A tyrosine stands out among the aliphatic and charged side chains of this mostly helical site on a CagY family CD-EC repeat-containing protein from Helicobacter pylori. The binder was an 83-residue minibinder. All structures and outcomes here were computed predictions of binding, not measurements.

Target: TPEARKLLEEAKESVKAYKDCVSRARNEKEKKECEKLLTPEARKLLEQEVKKSVKAYLDCVSRARNEKEKQECEKLLTPEARKLLENQALDCLKNAKTEAEKKRCVKDLPKDLQKKVLAKESVRVYLDCVSKAKNEAERKECEKLLTPEARKLLEEAKESVKAYKDCV

Starting binder: SREEYERLKREAVERAAGVMPPEAAELFRRAVEEIIEEARRRGVRPEESAIVLIAAIIYAPYLRSEEEVREFARILRGVVRNQ

In the starting model, the binder's Tyr5 lay against that tyrosine, the target's Tyr164. Binder helix 3 reached the target's Leu90, Val123, Leu153 and Ala157, while helix 4 covered Leu127, Val130 and Ser131.

## Trial 1: Y62N

With Y62N in helix 3, the binder was predicted to far outperform the starting design. The tyrosine had only rested against the target's Leu90. Asparagine kept that contact and added hydrogen bonds to the target's Glu86, Asn87 and Lys120, suggesting that a compact amide, able to both donate and accept, suited this polar patch. Elsewhere, binder Ile58 gained the target's Leu154, and binder Tyr5 left Tyr164. The swap was carried forward.

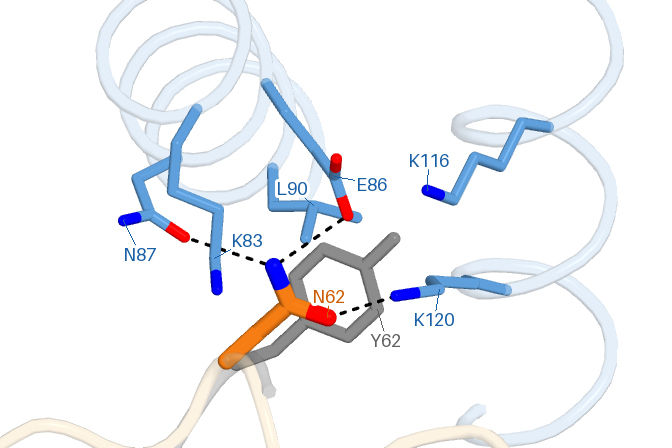
Y62N near the target's Glu86, Asn87, Leu90 and Lys120, with the old side chain gray, the new one orange and target residues blue. These views use one predicted model apiece and draw its polar contacts as dashes; the discussion ignores those that don't recur across predictions.

## Trial 2: I51S

The I51S variant, also in helix 3, had lower predicted affinity than the best design so far. Isoleucine had leaned on the target's Leu127, whereas serine made no lasting contact. It was probably too short and polar to cover the leucine, and Ile51 stayed.

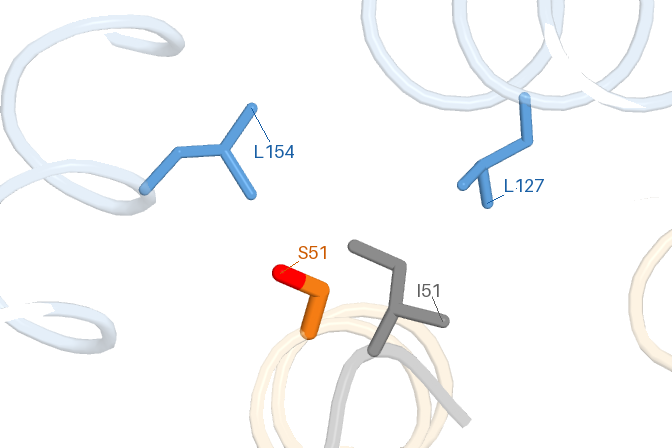
I51S beside the target's Leu127 and Leu154.

## Trial 3: R15H

R15H, in helix 1, was predicted to be favorable for binding. Neither arginine nor histidine touched the target consistently, although binder Ile57 gained a contact with the target's Val161. Any benefit may have been indirect, since the contacts at position 15 did not explain it. The swap joined the best design so far.

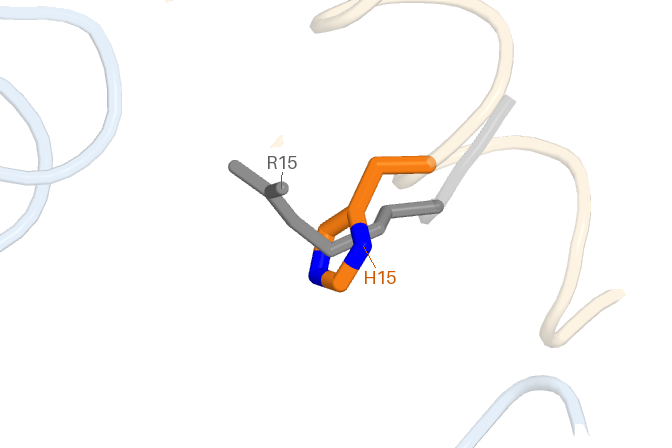
R15H, with no target residue close enough to be drawn.

## Trial 4: Y5Q

With Y5Q in helix 1, the binder was predicted to underperform the best design so far. Tyr5 had by then returned to the target's Tyr164, lying against it and hydrogen bonding to it, and also touched Val168. Glutamine reached Cys167 and Val168 but lost Tyr164. That loss may have mattered, along with lost contacts from binder Met20, Ile51 and Ile58. The swap was dropped.

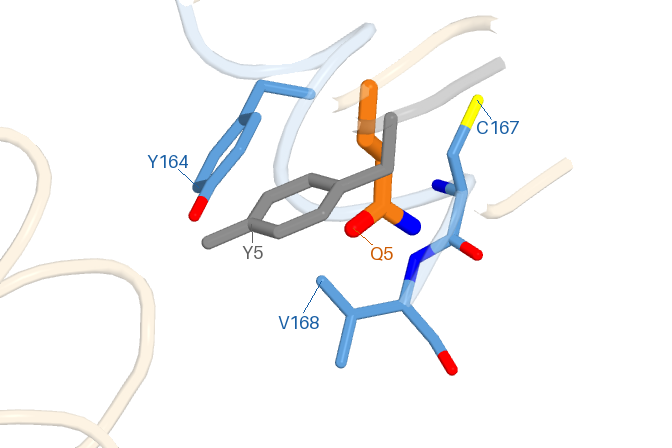
Y5Q near the target's Tyr164, Cys167 and Val168.

## Trial 5: P46R

Predicted affinity fell with P46R in helix 3. Both residues touched the target's Val168, and the new one added a hydrogen bond from its backbone to Tyr164. However, binder Met20, Ile51 and Ile57 lost the target's Lys32, Leu127 and Val161, respectively. Those losses may have outweighed the local gain, and proline was retained.

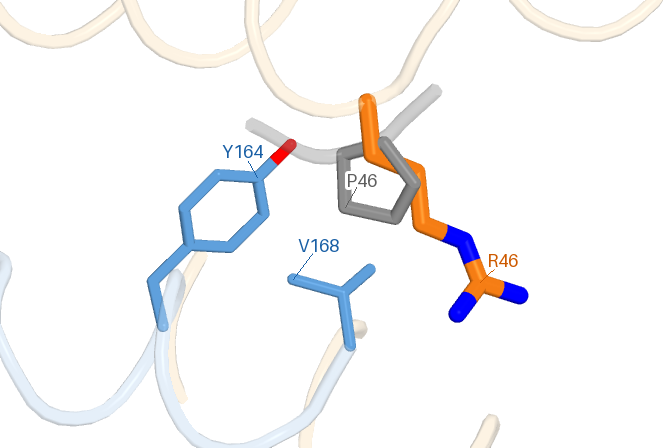
P46R near the target's Tyr164 and Val168.

## Trial 6: I58T

I58T, in helix 3, was predicted to be strongly unfavorable. Isoleucine had nestled among the target's Lys120, Leu153, Leu154 and Ala157. Threonine preserved the backbone hydrogen bond to Lys120 but otherwise held only Leu153. The binder also moved on the target, and its Met20, Ile54 and Ile57 lost contacts. A smaller, more polar side chain apparently could not fill this hydrophobic patch, so Ile58 stayed.

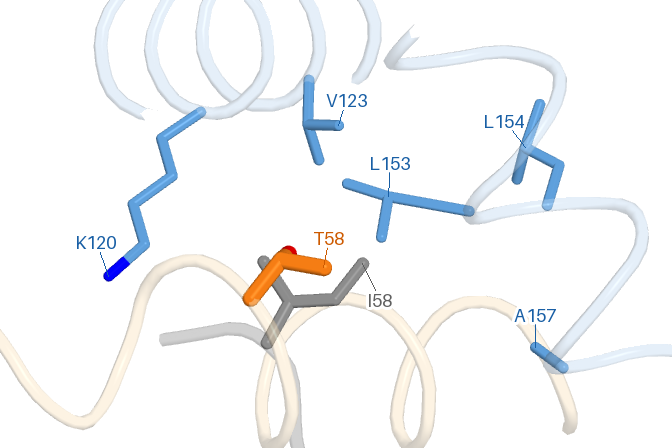
I58T among the target's Lys120, Val123, Leu153, Leu154 and Ala157.

## Trial 7: E47L, E71K and V79S

With E47L in helix 3 and E71K and V79S in helix 4, the binder was predicted to fall far short of the best design so far. Val79 had touched the target's Leu127, Val130 and Ser131, while serine kept Val130 and hydrogen bonded to the backbone of Leu127. The new Leu47 only grazed the target's Val161, and Lys71 gave up glutamate's faint contact with the target's Lys94. The binder settled in a different position. Reduced hydrophobic cover at 79 was a plausible cause, but no swap was isolated, and none was kept.

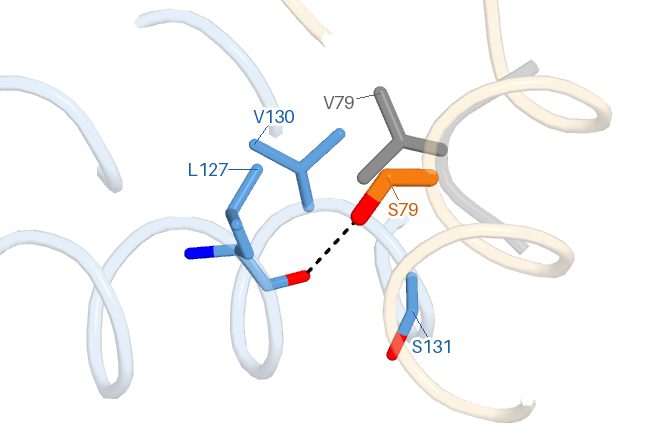
V79S beside the target's Leu127, Val130 and Ser131.

## Trial 8: K9A, A12I and N82S

Predicted affinity rose with K9A and A12I in helix 1 and N82S in helix 4. Ala9 lost lysine's glancing contact with the target's Tyr164. Ile12 reached Val161 and Tyr164, which alanine had not, and binder His15 now lay against Tyr164 and hydrogen bonded to it. Ser82 lost asparagine's bond to the backbone of the target's Ser131 but kept those to Val130, Ala133 and Arg139. Better cover of the tyrosine may have helped, though the credit could not be divided. All three swaps were carried forward.

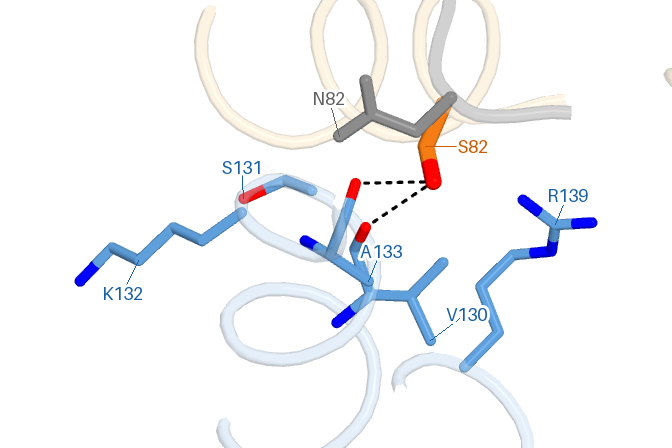
N82S near the target's Val130, Ser131, Ala133 and Arg139.

## Trial 9: L8K

L8K, in helix 1, was predicted to be neutral. Leucine had rested against the target's Tyr164 and Lys165, whereas lysine lay along Val161 and hydrogen bonded to the backbone of Lys162. Binder Leu53 also gained Val161, while His15 lost its bond to Tyr164. The gains and losses seemed to cancel, and Leu8 stayed.

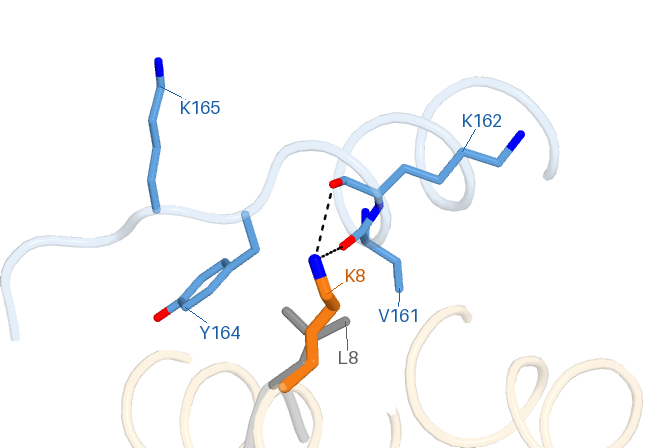
L8K near the target's Val161, Lys162, Tyr164 and Lys165.

## Trial 10: Q83K

With Q83K at its C-terminus, the binder was predicted to perform like the best design so far. Glutamine had only brushed the target's Val130 and Arg139. Lysine placed a positive charge near that arginine, and binder Ser82 lost its bond to the target's Ala133. A mobile chain end may have softened any repulsion. The swap was not kept.

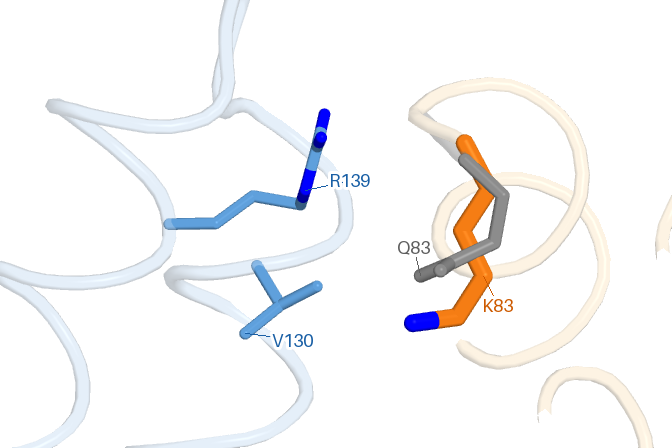
Q83K near the target's Val130 and Arg139.

## Trial 11: G78M

The G78M variant, in helix 4, had lower predicted affinity. Glycine had skimmed the target's Val130 and Ser131, and methionine made firmer contact with Ser131. However, binder Ile58, Val79 and Ser82 lost the target's Leu154, Leu127 and Ala133, respectively. The added bulk may have kept the helix from seating closely, and glycine remained.

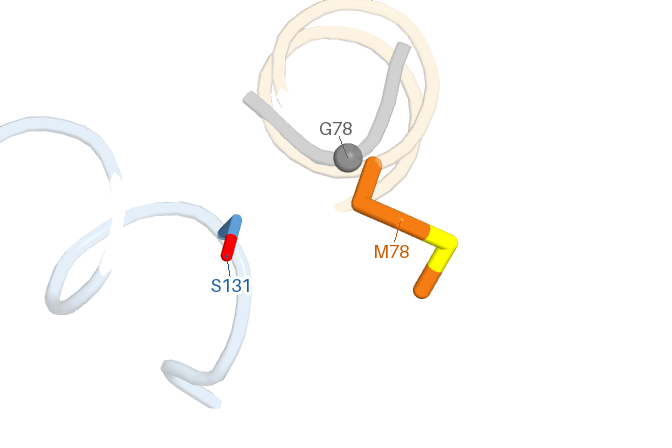
G78M beside the target's Ser131.

## Trial 12: R45K, I57L and E71D

R45K in a loop, I57L in helix 3 and E71D in helix 4 were together predicted to be neutral. Neither residue at 45 engaged the target. Leu57 kept isoleucine's contacts with the target's Ser160 and Val161 and added Tyr164. Asp71 formed a salt bridge with the target's Lys94, where glutamate had no stable partner in this design. These conservative swaps added contacts without an evident benefit and were set aside.

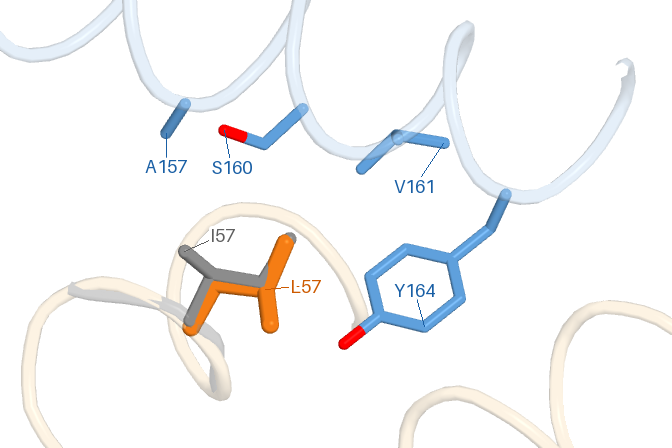
I57L near the target's Ala157, Ser160, Val161 and Tyr164.

## Trial 13: I54L, N62S and S82N

With I54L and N62S in helix 3 and S82N in helix 4, the binder was predicted to do far worse than the best design so far. Leu54 touched the target's Ala157 and Lys158, as isoleucine had. Ser62 held the bond to the target's Lys120 but lost Glu86, Asn87 and Leu90. Asn82 traded a bond to the backbone of the target's Val130 for one to Ser131. Binder Leu8 also left Tyr164, and His15 lost its bond to it. In light of trial 1, losing Asn62 was the likeliest cause, though it was not tested alone. None of the swaps was kept.

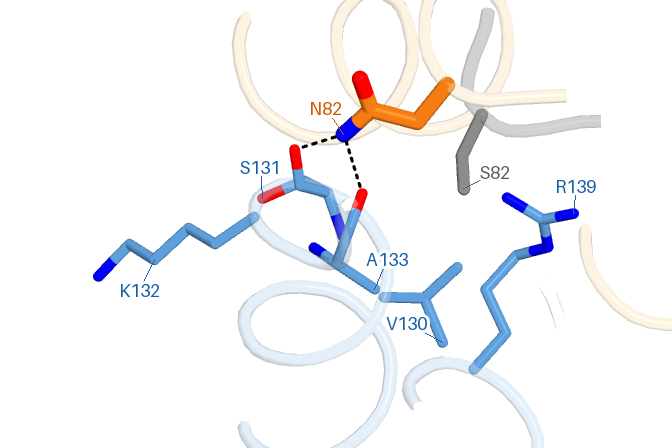
S82N near the target's Val130, Ser131, Ala133 and Arg139.

## Trial 14: Y5R, P46R and S49V

Predicted affinity was about unchanged with Y5R in helix 1 and P46R and S49V in helix 3. None of the original residues held a persistent contact in this design. Arg5 lay against the target's Tyr164 and Cys167, both new arginines hydrogen bonded to the target's backbone nearby, and Val49 touched Tyr164. Meanwhile binder Ile12 lost Tyr164, and His15 lost its bond to it. One grip on the tyrosine seemed to replace another, and the swaps were left out.

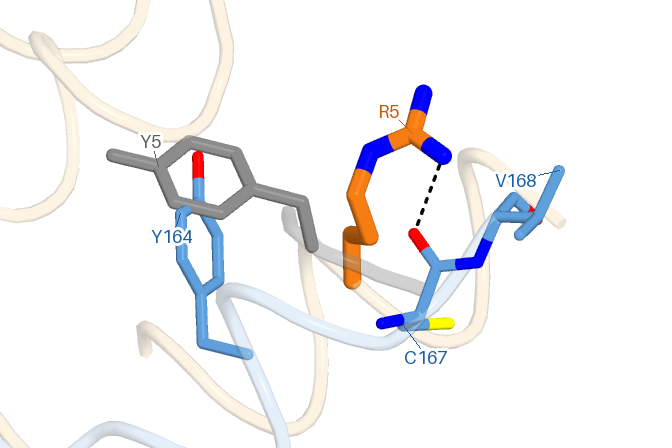
Y5R near the target's Tyr164, Cys167 and Val168.

## Trial 15: E68N

E68N, in helix 4, was predicted to be neutral. Glutamate had sat close to the target's like-charged Asp91, which asparagine only grazed. Any relief from repulsion may have been offset, because binder Arg64 lost its salt bridge to Asp91 and Pro61 lost its backbone bond to the target's Lys83. Glu68 stayed.

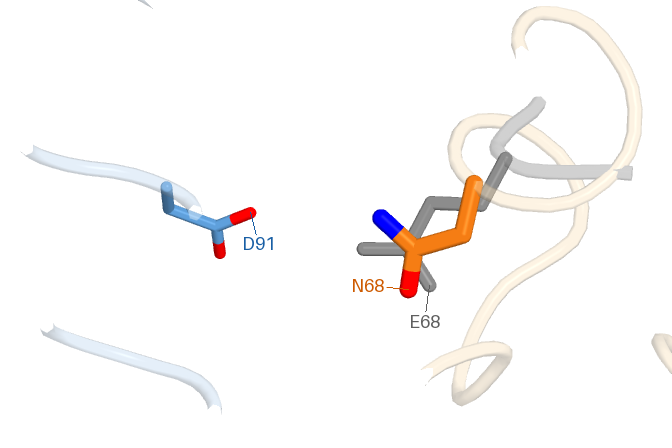
E68N beside the target's Asp91.

## Trial 16: E11R

With E11R in helix 1, the binder was predicted to match the best design so far. Glutamate had scarcely reached the target's Tyr164, while arginine lay against it and hydrogen bonded to the backbones of Tyr164 and Cys167. The contacts did not explain why this brought no gain, and the swap was not adopted.

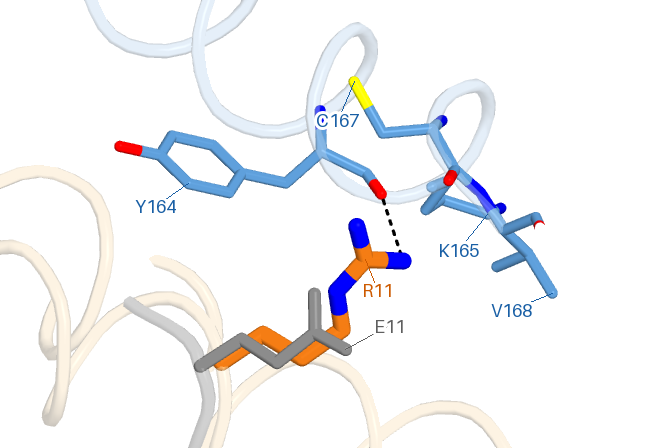
E11R near the target's Tyr164, Lys165, Cys167 and Val168.

## The final design

The best design overall came from trial 8 and carried K9A, A12I, R15H, Y62N and N82S. It was predicted to bind far better than the start, with a confidently modelled interface.

Final binder: SREEYERLAREIVEHAAGVMPPEAAELFRRAVEEIIEEARRRGVRPEESAIVLIAAIIYAPNLRSEEEVREFARILRGVVRSQ

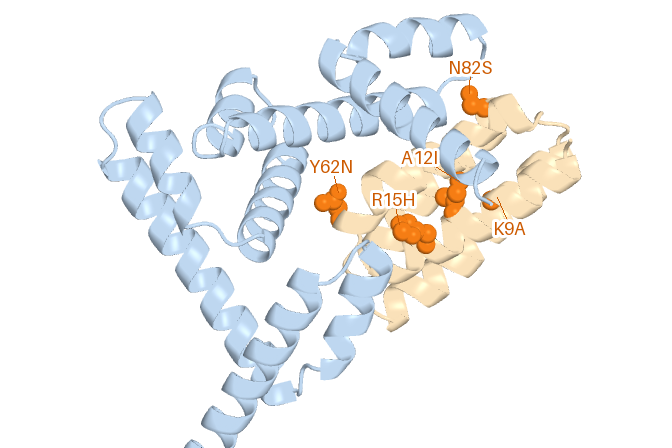
The whole final complex, with the target pale blue, the binder pale orange and side chains that differ from the start as orange spheres.

## What the target wants

The predictions favored a compact amide at binder position 62, facing the target's Glu86, Asn87 and Lys120. They also favored branched hydrophobic side chains at 58, against Leu153, Leu154 and Ala157, and at 51, against Leu127. Binder Ile54, Tyr59, Ile75 and Val79 extended that surface in the model, though none was tested alone.

Binder Leu8, Ile12 and His15 covered the target's Tyr164, and further contacts there brought no predicted gain. At the edges, binder Ser82 hydrogen bonded around the target's Ala133, while Arg64 and Arg74 paired with Asp91 and Asp128.

The predictions argued against small polar residues at binder positions 51 and 58, methionine's bulk at 78, and Y5Q or P46R on their own. With less certainty, they also argued against serine at 62 or 79.